A leucine on the outer face of a helix lay at the centre of this site, with a glutamine, a lysine and a methionine close by. The target was a bacterial ABM domain-containing protein, and the binder was a nanobody of 120 residues.

Target sequence: MAIKVLIKRRIPEGFIDPRFSSLIQKLRLMAAVREGYISGETLKRVDQPREYLVISTWRNADAWNAWRTCPERNEIQDQIDAMLGTQTEYGVYEHP

Starting nanobody: EVQLVESGGGLVQPGRSLTLSCAASGFTVSEGAVGWYRQAPGKQRELVAAIDDDLIVYIDSVRGRFTISRDNAKNSIYLQMNSLRPEDTALYYCARIEDVYFDPYSLDYWGQGTQVTVSS

Co-folded model of the target and the binder:
Amino acid sequence: MAIKVLIKRRIPEGFIDPRFSSLIQKLRLMAAVREGYISGETLKRVDQPREYLVISTWRNADAWNAWRTCPERNEIQDQIDAMLGTQTEYGVYEHP
Amino acid sequence: EVQLVESGGGLVQPGRSLTLSCAASGFTVSEGAVGWYRQAPGKQRELVAAIDDDLIVYIDSVRGRFTISRDNAKNSIYLQMNSLRPEDTALYYCARIEDVYFDPYSLDYWGQGTQVTVSS
Repeated sequence: MAIKVLIKRRIPEGFIDPRFSSLIQKLRLMAAVREGYISGETLKRVDQPREYLVISTWRNADAWNAWRTCPERNEIQDQIDAMLGTQTEYGVYEHP
Repeated sequence: EVQLVESGGGLVQPGRSLTLSCAASGFTVSEGAVGWYRQAPGKQRELVAAIDDDLIVYIDSVRGRFTISRDNAKNSIYLQMNSLRPEDTALYYCARIEDVYFDPYSLDYWGQGTQVTVSS
């Protein structure tokens, strides 16, 4: 059964680093070709405009876990978290 | 105005090759992410291959058979498709893949597509 993974990131006020956009784009492209990836969209929170939410859909939890634990992914994600000064938040959801 | 025009599709037998071309205008193909998507009848559009700076990605089913490239002088994107299989049959689109974090007016752009049909 397909699952939804919600990924939340906050951009600090006054943050300017062109590497951030490049690293995010690399993660998006790498995820988009993974086995079990279905779709994704990036949303900006209206009442907290530096907060972004990615809603991704995966065929199953095993496909997400394979991507989530991929060393190449985590090397990039660790750089993003270091740039933002916060940890990226994840929520994995399934249909009830 | 951003425009993307795909060409090079056709009907071929399994095991043959095709090269898809995409002529871009209104943006520079070397700046940002560009790629090829495909959509088979009754299926969702899927990313096939993309290139962004030094990163090149392919879905597993085409890795080793397809090669994405870009020619900055012609502002064009290519997809070399070797060892074609019936499951590669689809409408192929080239696309500009936008970064949505810092440019609220960035949009993905699509061409009209070029049909690739692989059958006996």

Every structure and effect described here came from a predictive model and may not match real binding. Residues are numbered sequentially along each chain, not by an antibody scheme.

At the start, the binder's CDR2 lay across that leucine, target L29, and its neighbours K26, M30 and V33, while CDR3 reached past target Q25 toward F20, I24 and Y52. Each mutant was made from the best design so far, called the incumbent.

## D52L

Binder D52, in CDR2, only grazed target Q25 and L29 before it was changed to leucine. Compared with the starting design, the binder carrying D52L showed a predicted gain in affinity, and it became the incumbent. L52 packed against target Q25, K26 and L29, and binder D53 gained a hydrogen bond to target S22, although binder L55 and F102 each gave up some packing. Leucine probably suited the nonpolar parts of these side chains better than a carboxylate did.

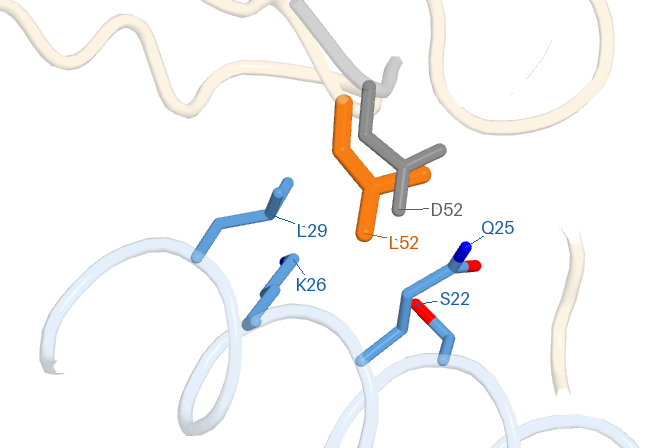
D52L beside target S22, Q25, K26 and L29, with the old side chain in gray, the new one in orange and target residues in blue. Dashes in these pictures mark polar contacts in a single prediction; a bond that most other predictions lack is treated as absent in the text.

## D53N/E98D

Binder D53 hydrogen-bonded to target S22, and E98 in CDR3 made backbone hydrogen bonds with target Q25 and R28. With D53N/E98D, the binder was predicted to bind less readily, and the pair was dropped. Those bonds disappeared, as did a salt bridge from binder D54 to target K26 and the contact of binder L55 with target M30. The lost polar contacts were a likely cause, but either mutation could have been responsible.

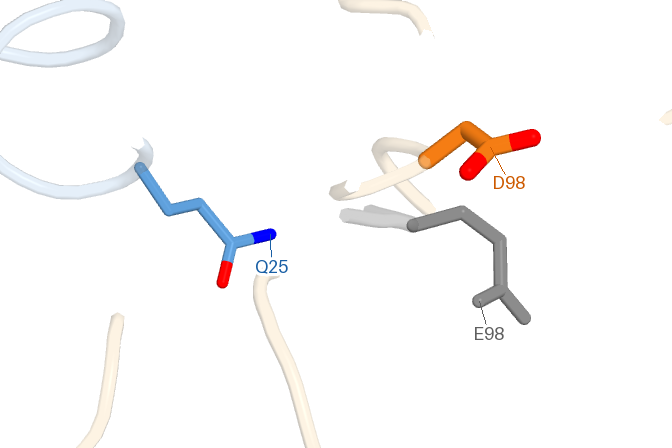
E98D beside target Q25.

## L52E

Binder L52, resting on target Q25, K26 and L29, was replaced by glutamate. Carrying L52E, the binder was severely impaired in modelled binding relative to the incumbent, so leucine stayed. The mutant could not be placed reliably on the target, leaving no contacts to interpret. Burying a charge against target L29 may have cost more than nearby K26 could repay.

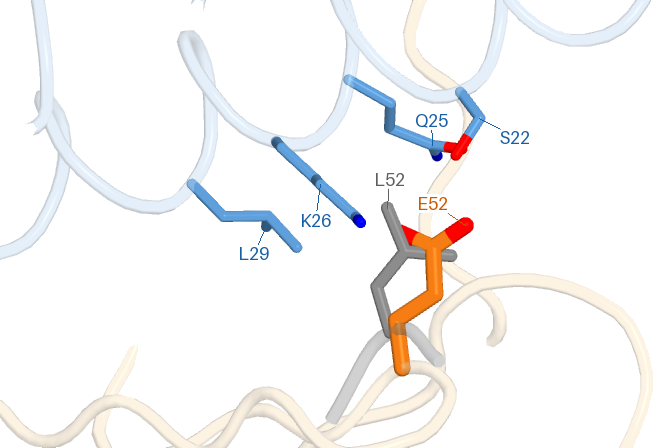
L52E laid onto the earlier design's pose, with target S22, Q25, K26 and L29.

## Y58E

Binder Y58, in CDR2, made only glancing contact with target V33. For Y58E, the model expected binding to hold, and the incumbent was retained. Glutamate brushed the same valine just as lightly, suggesting that this side chain contributed little to the interface.

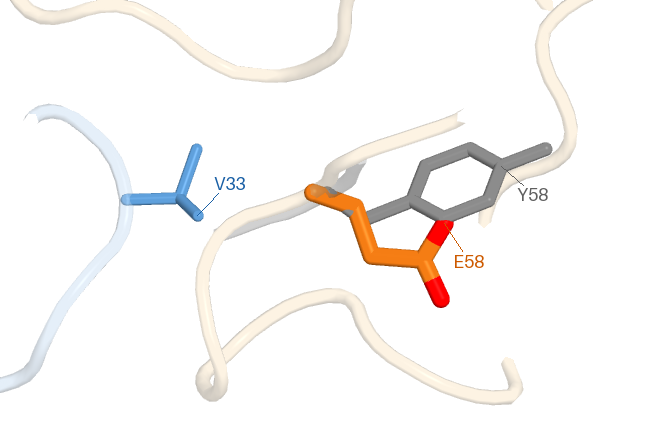
Y58E beside target V33.

## Y58R/F102D

This mutant put arginine at binder Y58, on the fringe of target V33, and aspartate at CDR3 residue F102, which lay against target F20. In comparison to the incumbent, it showed no real change in predicted affinity and was not kept. R58 stayed peripheral, D102 merely skimmed target S21, and binder V100 picked up packing with target T42. The F102 ring seemed dispensable, unless the other changes compensated for it.

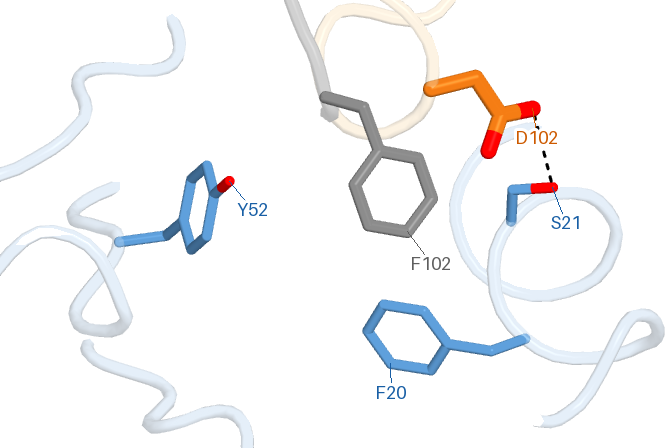
F102D with target F20, S21 and Y52.

## L52W/I97Y

Binder L52 covered target Q25, K26 and L29, while I97 in CDR3 touched L29 and made a backbone hydrogen bond to Q25. With L52W/I97Y, the binder was expected to bind far less readily, and both mutations were discarded. W52 extended its packing to target S22, but Y97 scarcely reached Q25, and binder D53 and D99 lost their hydrogen bonds to target S22 and S21. Two bulky rings may have crowded the same stretch of helix, though their effects were not separated.

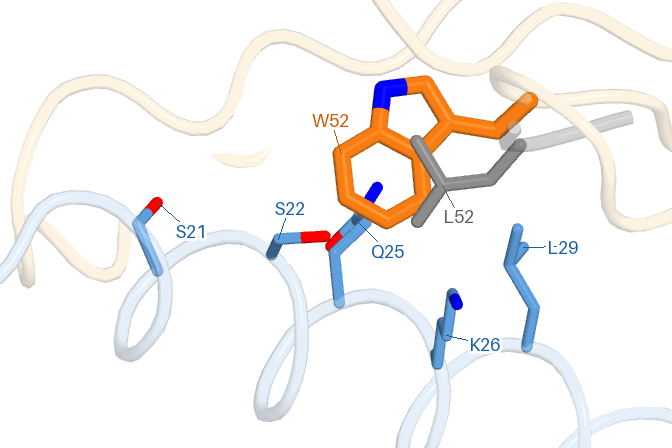
L52W with target S21, S22, Q25, K26 and L29.

## A33R/D99Q

Binder A33, in CDR1, lightly touched target Q25 and L29, and D99 in CDR3 hydrogen-bonded to target S21. Carrying A33R/D99Q, the binder was greatly impaired in predicted binding, and the incumbent stood. No dependable arrangement of the complex emerged. Arginine may have lacked room where alanine had fitted, but the loss of the aspartate could also have mattered.

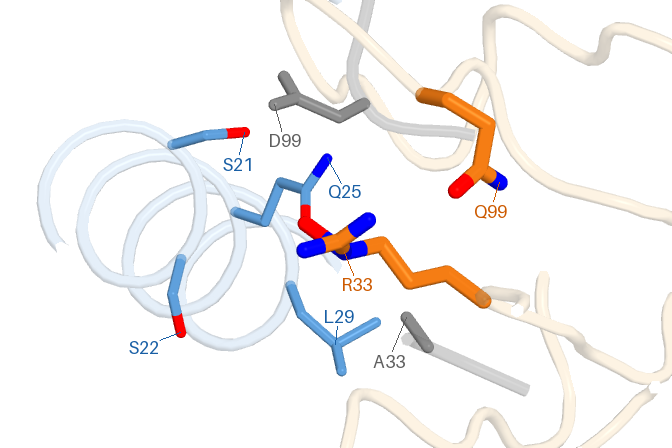
D99Q and A33R with target S21, S22, Q25 and L29.

## D53Q

Binder D53, the hydrogen-bond partner of target S22, was exchanged for the longer, neutral glutamine. For D53Q, the model expected binding to stay level, and the mutation was not adopted. Q53 bonded to both target S22 and K26, while binder V100 and F102 gained packing with target T42 and S21, respectively. The added contacts brought no evident benefit, perhaps because exposed hydrogen bonds largely replace bonds to water.

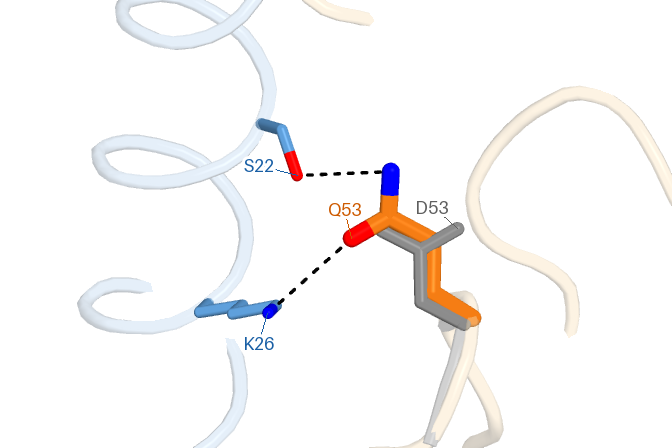
D53Q with target S22 and K26.

## I97W

Tryptophan replaced binder I97, which had touched target L29 and formed a backbone hydrogen bond with Q25. Against the incumbent, the I97W binder showed essentially the same computed affinity, so isoleucine remained. W97 still met target L29, but the backbone bond was lost, along with the bond from binder D99 to target S21. The position evidently had room for a large ring, whose packing may have offset those losses.

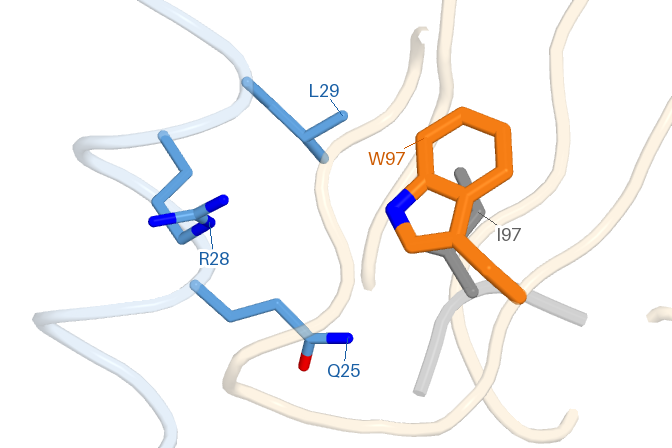
I97W with target Q25, R28 and L29.

## D53E/Y101F

Binder D53 bonded to target S22, while Y101 in CDR3 sat among target I11, F20, I24 and Y52, with a backbone hydrogen bond to the last. With D53E/Y101F, the binder was predicted to bind more readily, and it became the incumbent. E53 kept the S22 bond and added packing and a salt bridge with target K26. F101 retained the hydrophobic contacts without the backbone bond. Glutamate's longer reach and a less polar ring in a greasy pocket were both plausible benefits, but neither was tested alone.

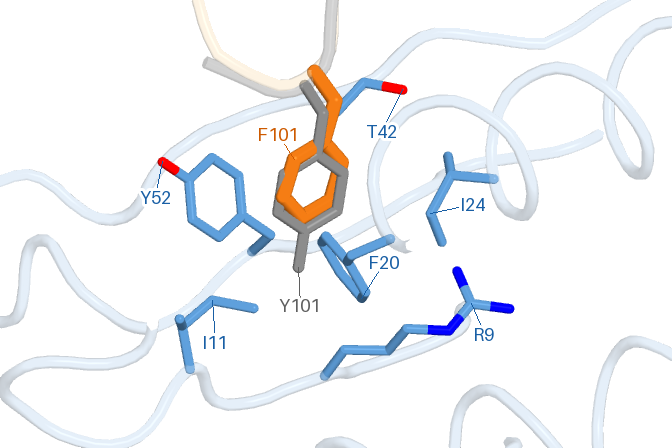
Y101F with target R9, I11, F20, I24, T42 and Y52.

## L55D

Binder L55, in CDR2, leaned on target K26 and M30. Carrying L55D, the binder was heavily impaired in modelled binding relative to the new incumbent and was set aside. D55 formed a salt bridge with target K26 but left M30, and binder E53 and D54 both lost their bridges to that lysine. A third consecutive acid probably competed with its neighbours while sacrificing nonpolar contact.

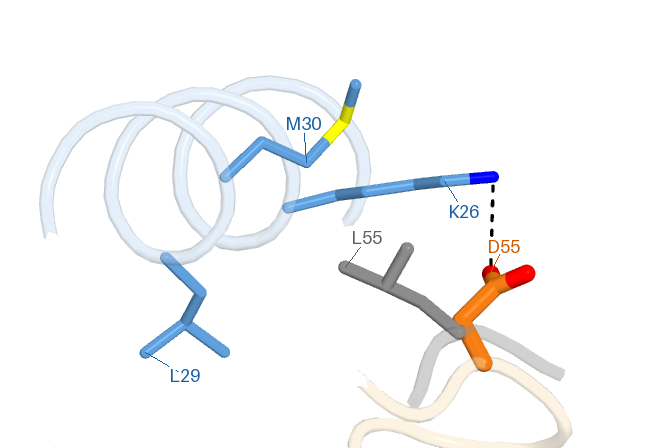
L55D with target K26, L29 and M30.

## V100D

Binder V100, in CDR3, made only marginal contact with target R28 and T42. For V100D, the model expected binding to rise, and the mutation was carried forward. D100 had no persistent partner on the target, although binder F102 gained packing against target Y52. The contacts at position 100 did not explain the gain; replacing valine may have let the loop settle differently.

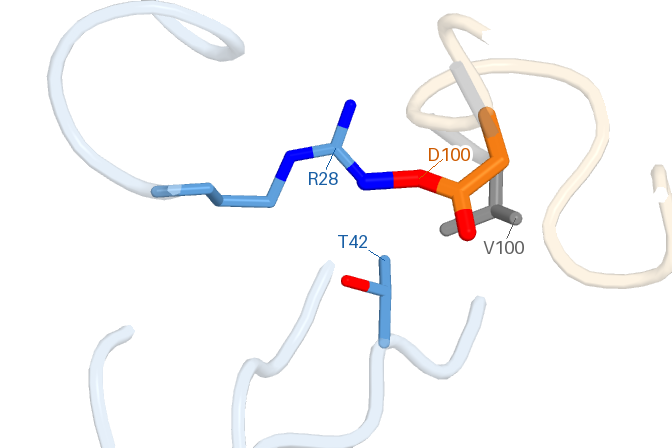
V100D with target R28 and T42.

## D99L/D103Q

In the incumbent, binder D99 now lay against target Q25 and formed a salt bridge with R28, while binder D103 had no stable target contact. By comparison, the binder carrying D99L/D103Q showed a predicted loss of affinity and was rejected. L99 packed against target Q25, R28 and L29 and made a backbone hydrogen bond to R28. However, the salt bridge was gone, as was the backbone bond from binder I97 to target Q25. The extra packing may not have repaid those losses, though D103Q could have contributed.

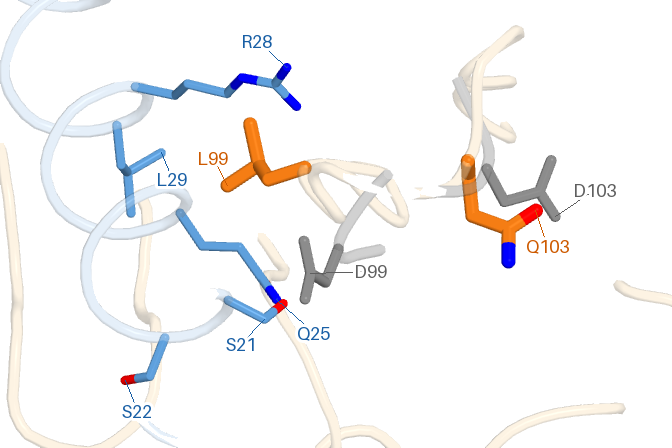
D99L and D103Q with target S21, S22, Q25, R28 and L29.

## L55I

Binder L55, lying against target K26 and M30, was swapped for its isomer. With L55I, the binder was expected to bind less readily, and leucine was kept. I55 touched the same residues, yet binder D99 lost its salt bridge to target R28. Branching closer to the backbone may have shifted the fit, but the local contacts offered no clear explanation.

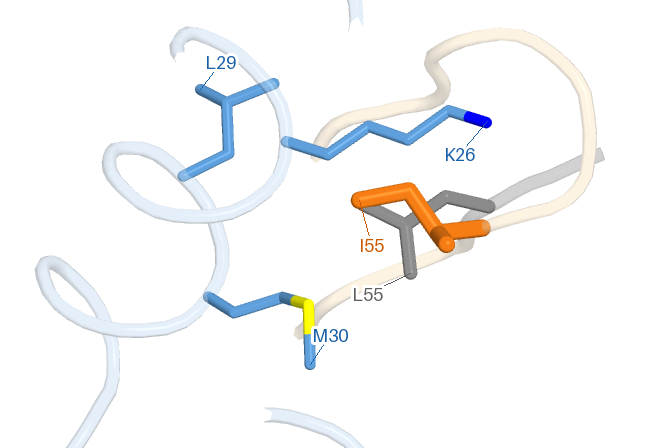
L55I with target K26, L29 and M30.

## L55Y

Tyrosine next took the place of binder L55 over target K26 and M30. Carrying L55Y, the binder was strongly impaired in predicted binding, and the incumbent stayed. Y55 kept both contacts and binder F102 reached target F15, but binder E53 and D54 lost their salt bridges to target K26. The larger ring probably disturbed the arrangement around that lysine.

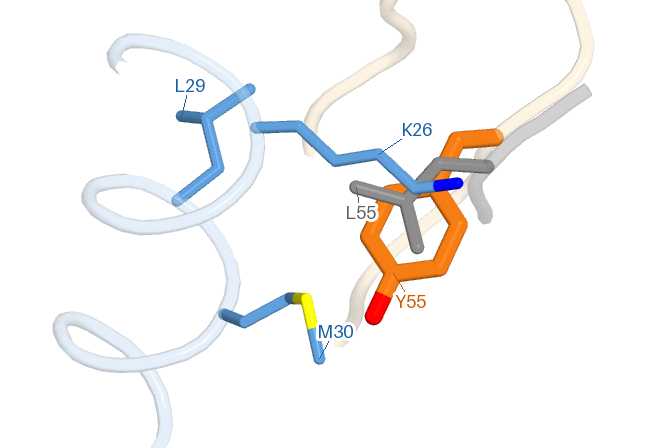
L55Y with target K26, L29 and M30.

## Y105R

Binder Y105, in CDR3, had no lasting contact with the target. For Y105R, the model expected binding to hold, and the mutation was not taken up. Arginine found no partner either, consistent with a position outside the interface.

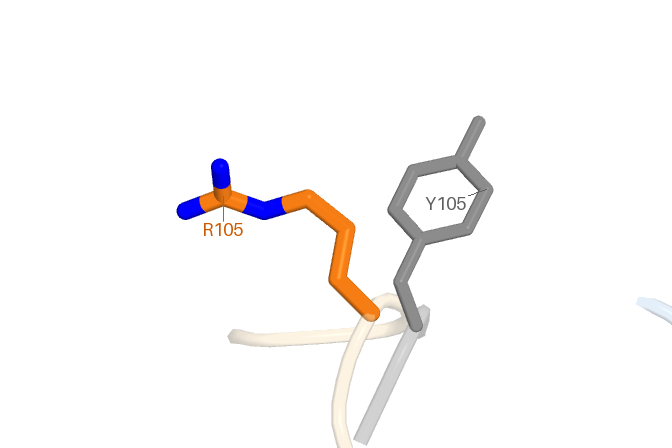
Y105R, with no target residue near enough to be drawn.

## D99L/S106F

Binder D99, which touched target Q25 and paired with R28, was mutated along with binder S106, which had no regular target contact. In comparison to the incumbent, the D99L/S106F binder showed lower computed affinity and was dropped. F106 did not engage the target. L99 again packed against target Q25, R28 and L29 with a backbone bond to R28, while the salt bridge and the backbone bond of binder I97 were lost. The same pattern with a different companion mutation pointed toward D99L as the cause, although it was never tested alone.

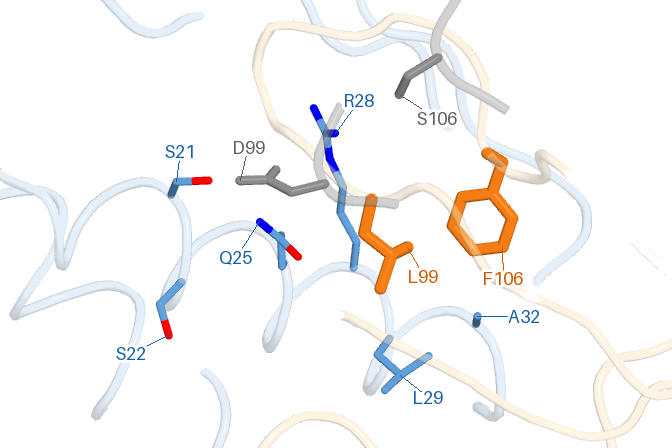
D99L and S106F with target S21, S22, Q25, R28, L29 and A32.

## E53Y

Binder E53 hydrogen-bonded to target S22 and held K26 through packing and a salt bridge. With E53Y, the binder was predicted to bind less readily, so glutamate remained. Y53 made no consistent target contact, suggesting that this position favored a flexible polar side chain able to reach the serine and lysine.

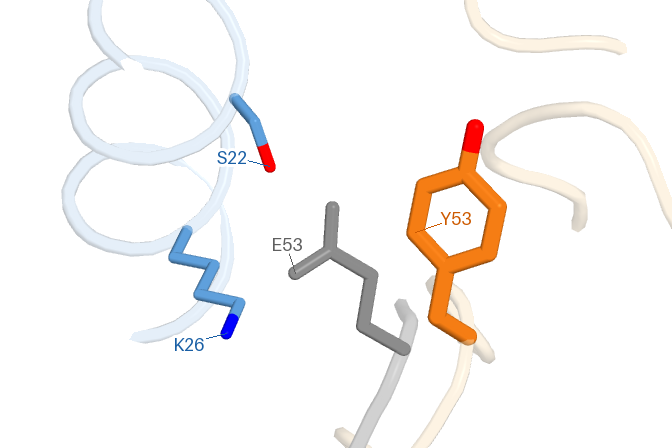
E53Y with target S22 and K26.

## D100G

Binder D100, which had no steady partner on the target, was reduced to glycine. Carrying D100G, the binder was about unchanged in modelled binding, and the incumbent was retained. G100 only brushed target R28 and T42. Since glycine served about as well as aspartate, the earlier gain here probably owed more to removing valine than to adding a charge.

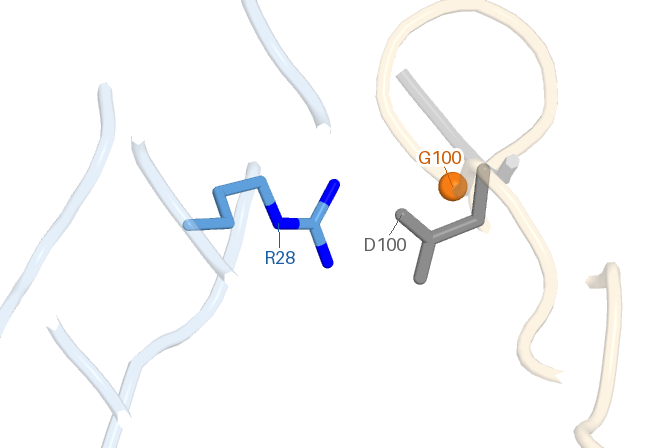
D100G beside target R28.

## The resulting design and the target's preferences

The best design overall carried D52L/D53E/V100D/Y101F. It was predicted to bind far better than the starting nanobody, and its interface was modelled with confidence.

Final nanobody: EVQLVESGGGLVQPGRSLTLSCAASGFTVSEGAVGWYRQAPGKQRELVAAILEDLIVYIDSVRGRFTISRDNAKNSIYLQMNSLRPEDTALYYCARIEDDFFDPYSLDYWGQGTQVTVSS

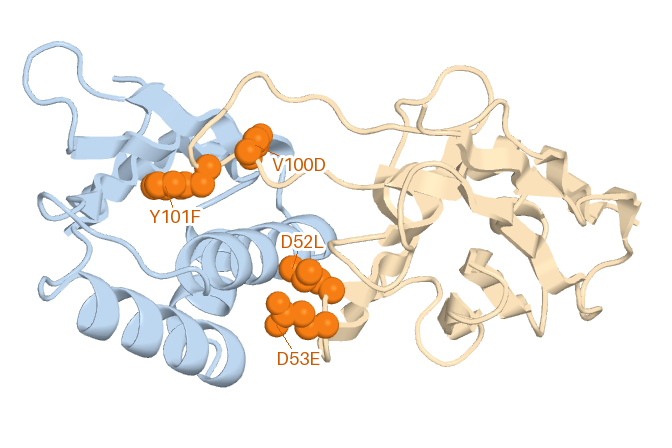
The whole final complex, with the target in pale blue, the binder in pale orange and side chains that differ from the start as orange spheres.

The predictions favored a nonpolar binder surface along target L29, M30 and V33, supplied by framework L47 and by A50, L52, L55, V57 and I59 in CDR2. Leucine was the best residue tried at both 52 and 55. An acid at either position was strongly disfavored, as was tyrosine at 55, where even isoleucine fell short. Beside this patch, the favored arrangement had binder E53 and D54 paired with target K26, and E53 also bonded to target S22. Tyrosine at 53 gave up that position's contacts.

In CDR3, the predictions favored an aromatic ring at binder 101 among target I11, F20, I24 and Y52, and apparently aspartate over leucine at binder 99, opposite target R28. Binder 97 accepted isoleucine or tryptophan, and binder 100 did better with aspartate, or seemingly glycine, than with valine. Binder positions 58 and 105 tolerated charged replacements, as did 102 in a double mutant, without predicted gain. The pairs L52W/I97Y and A33R/D99Q, which both added bulk near target Q25 and L29, were among the clearest changes to avoid.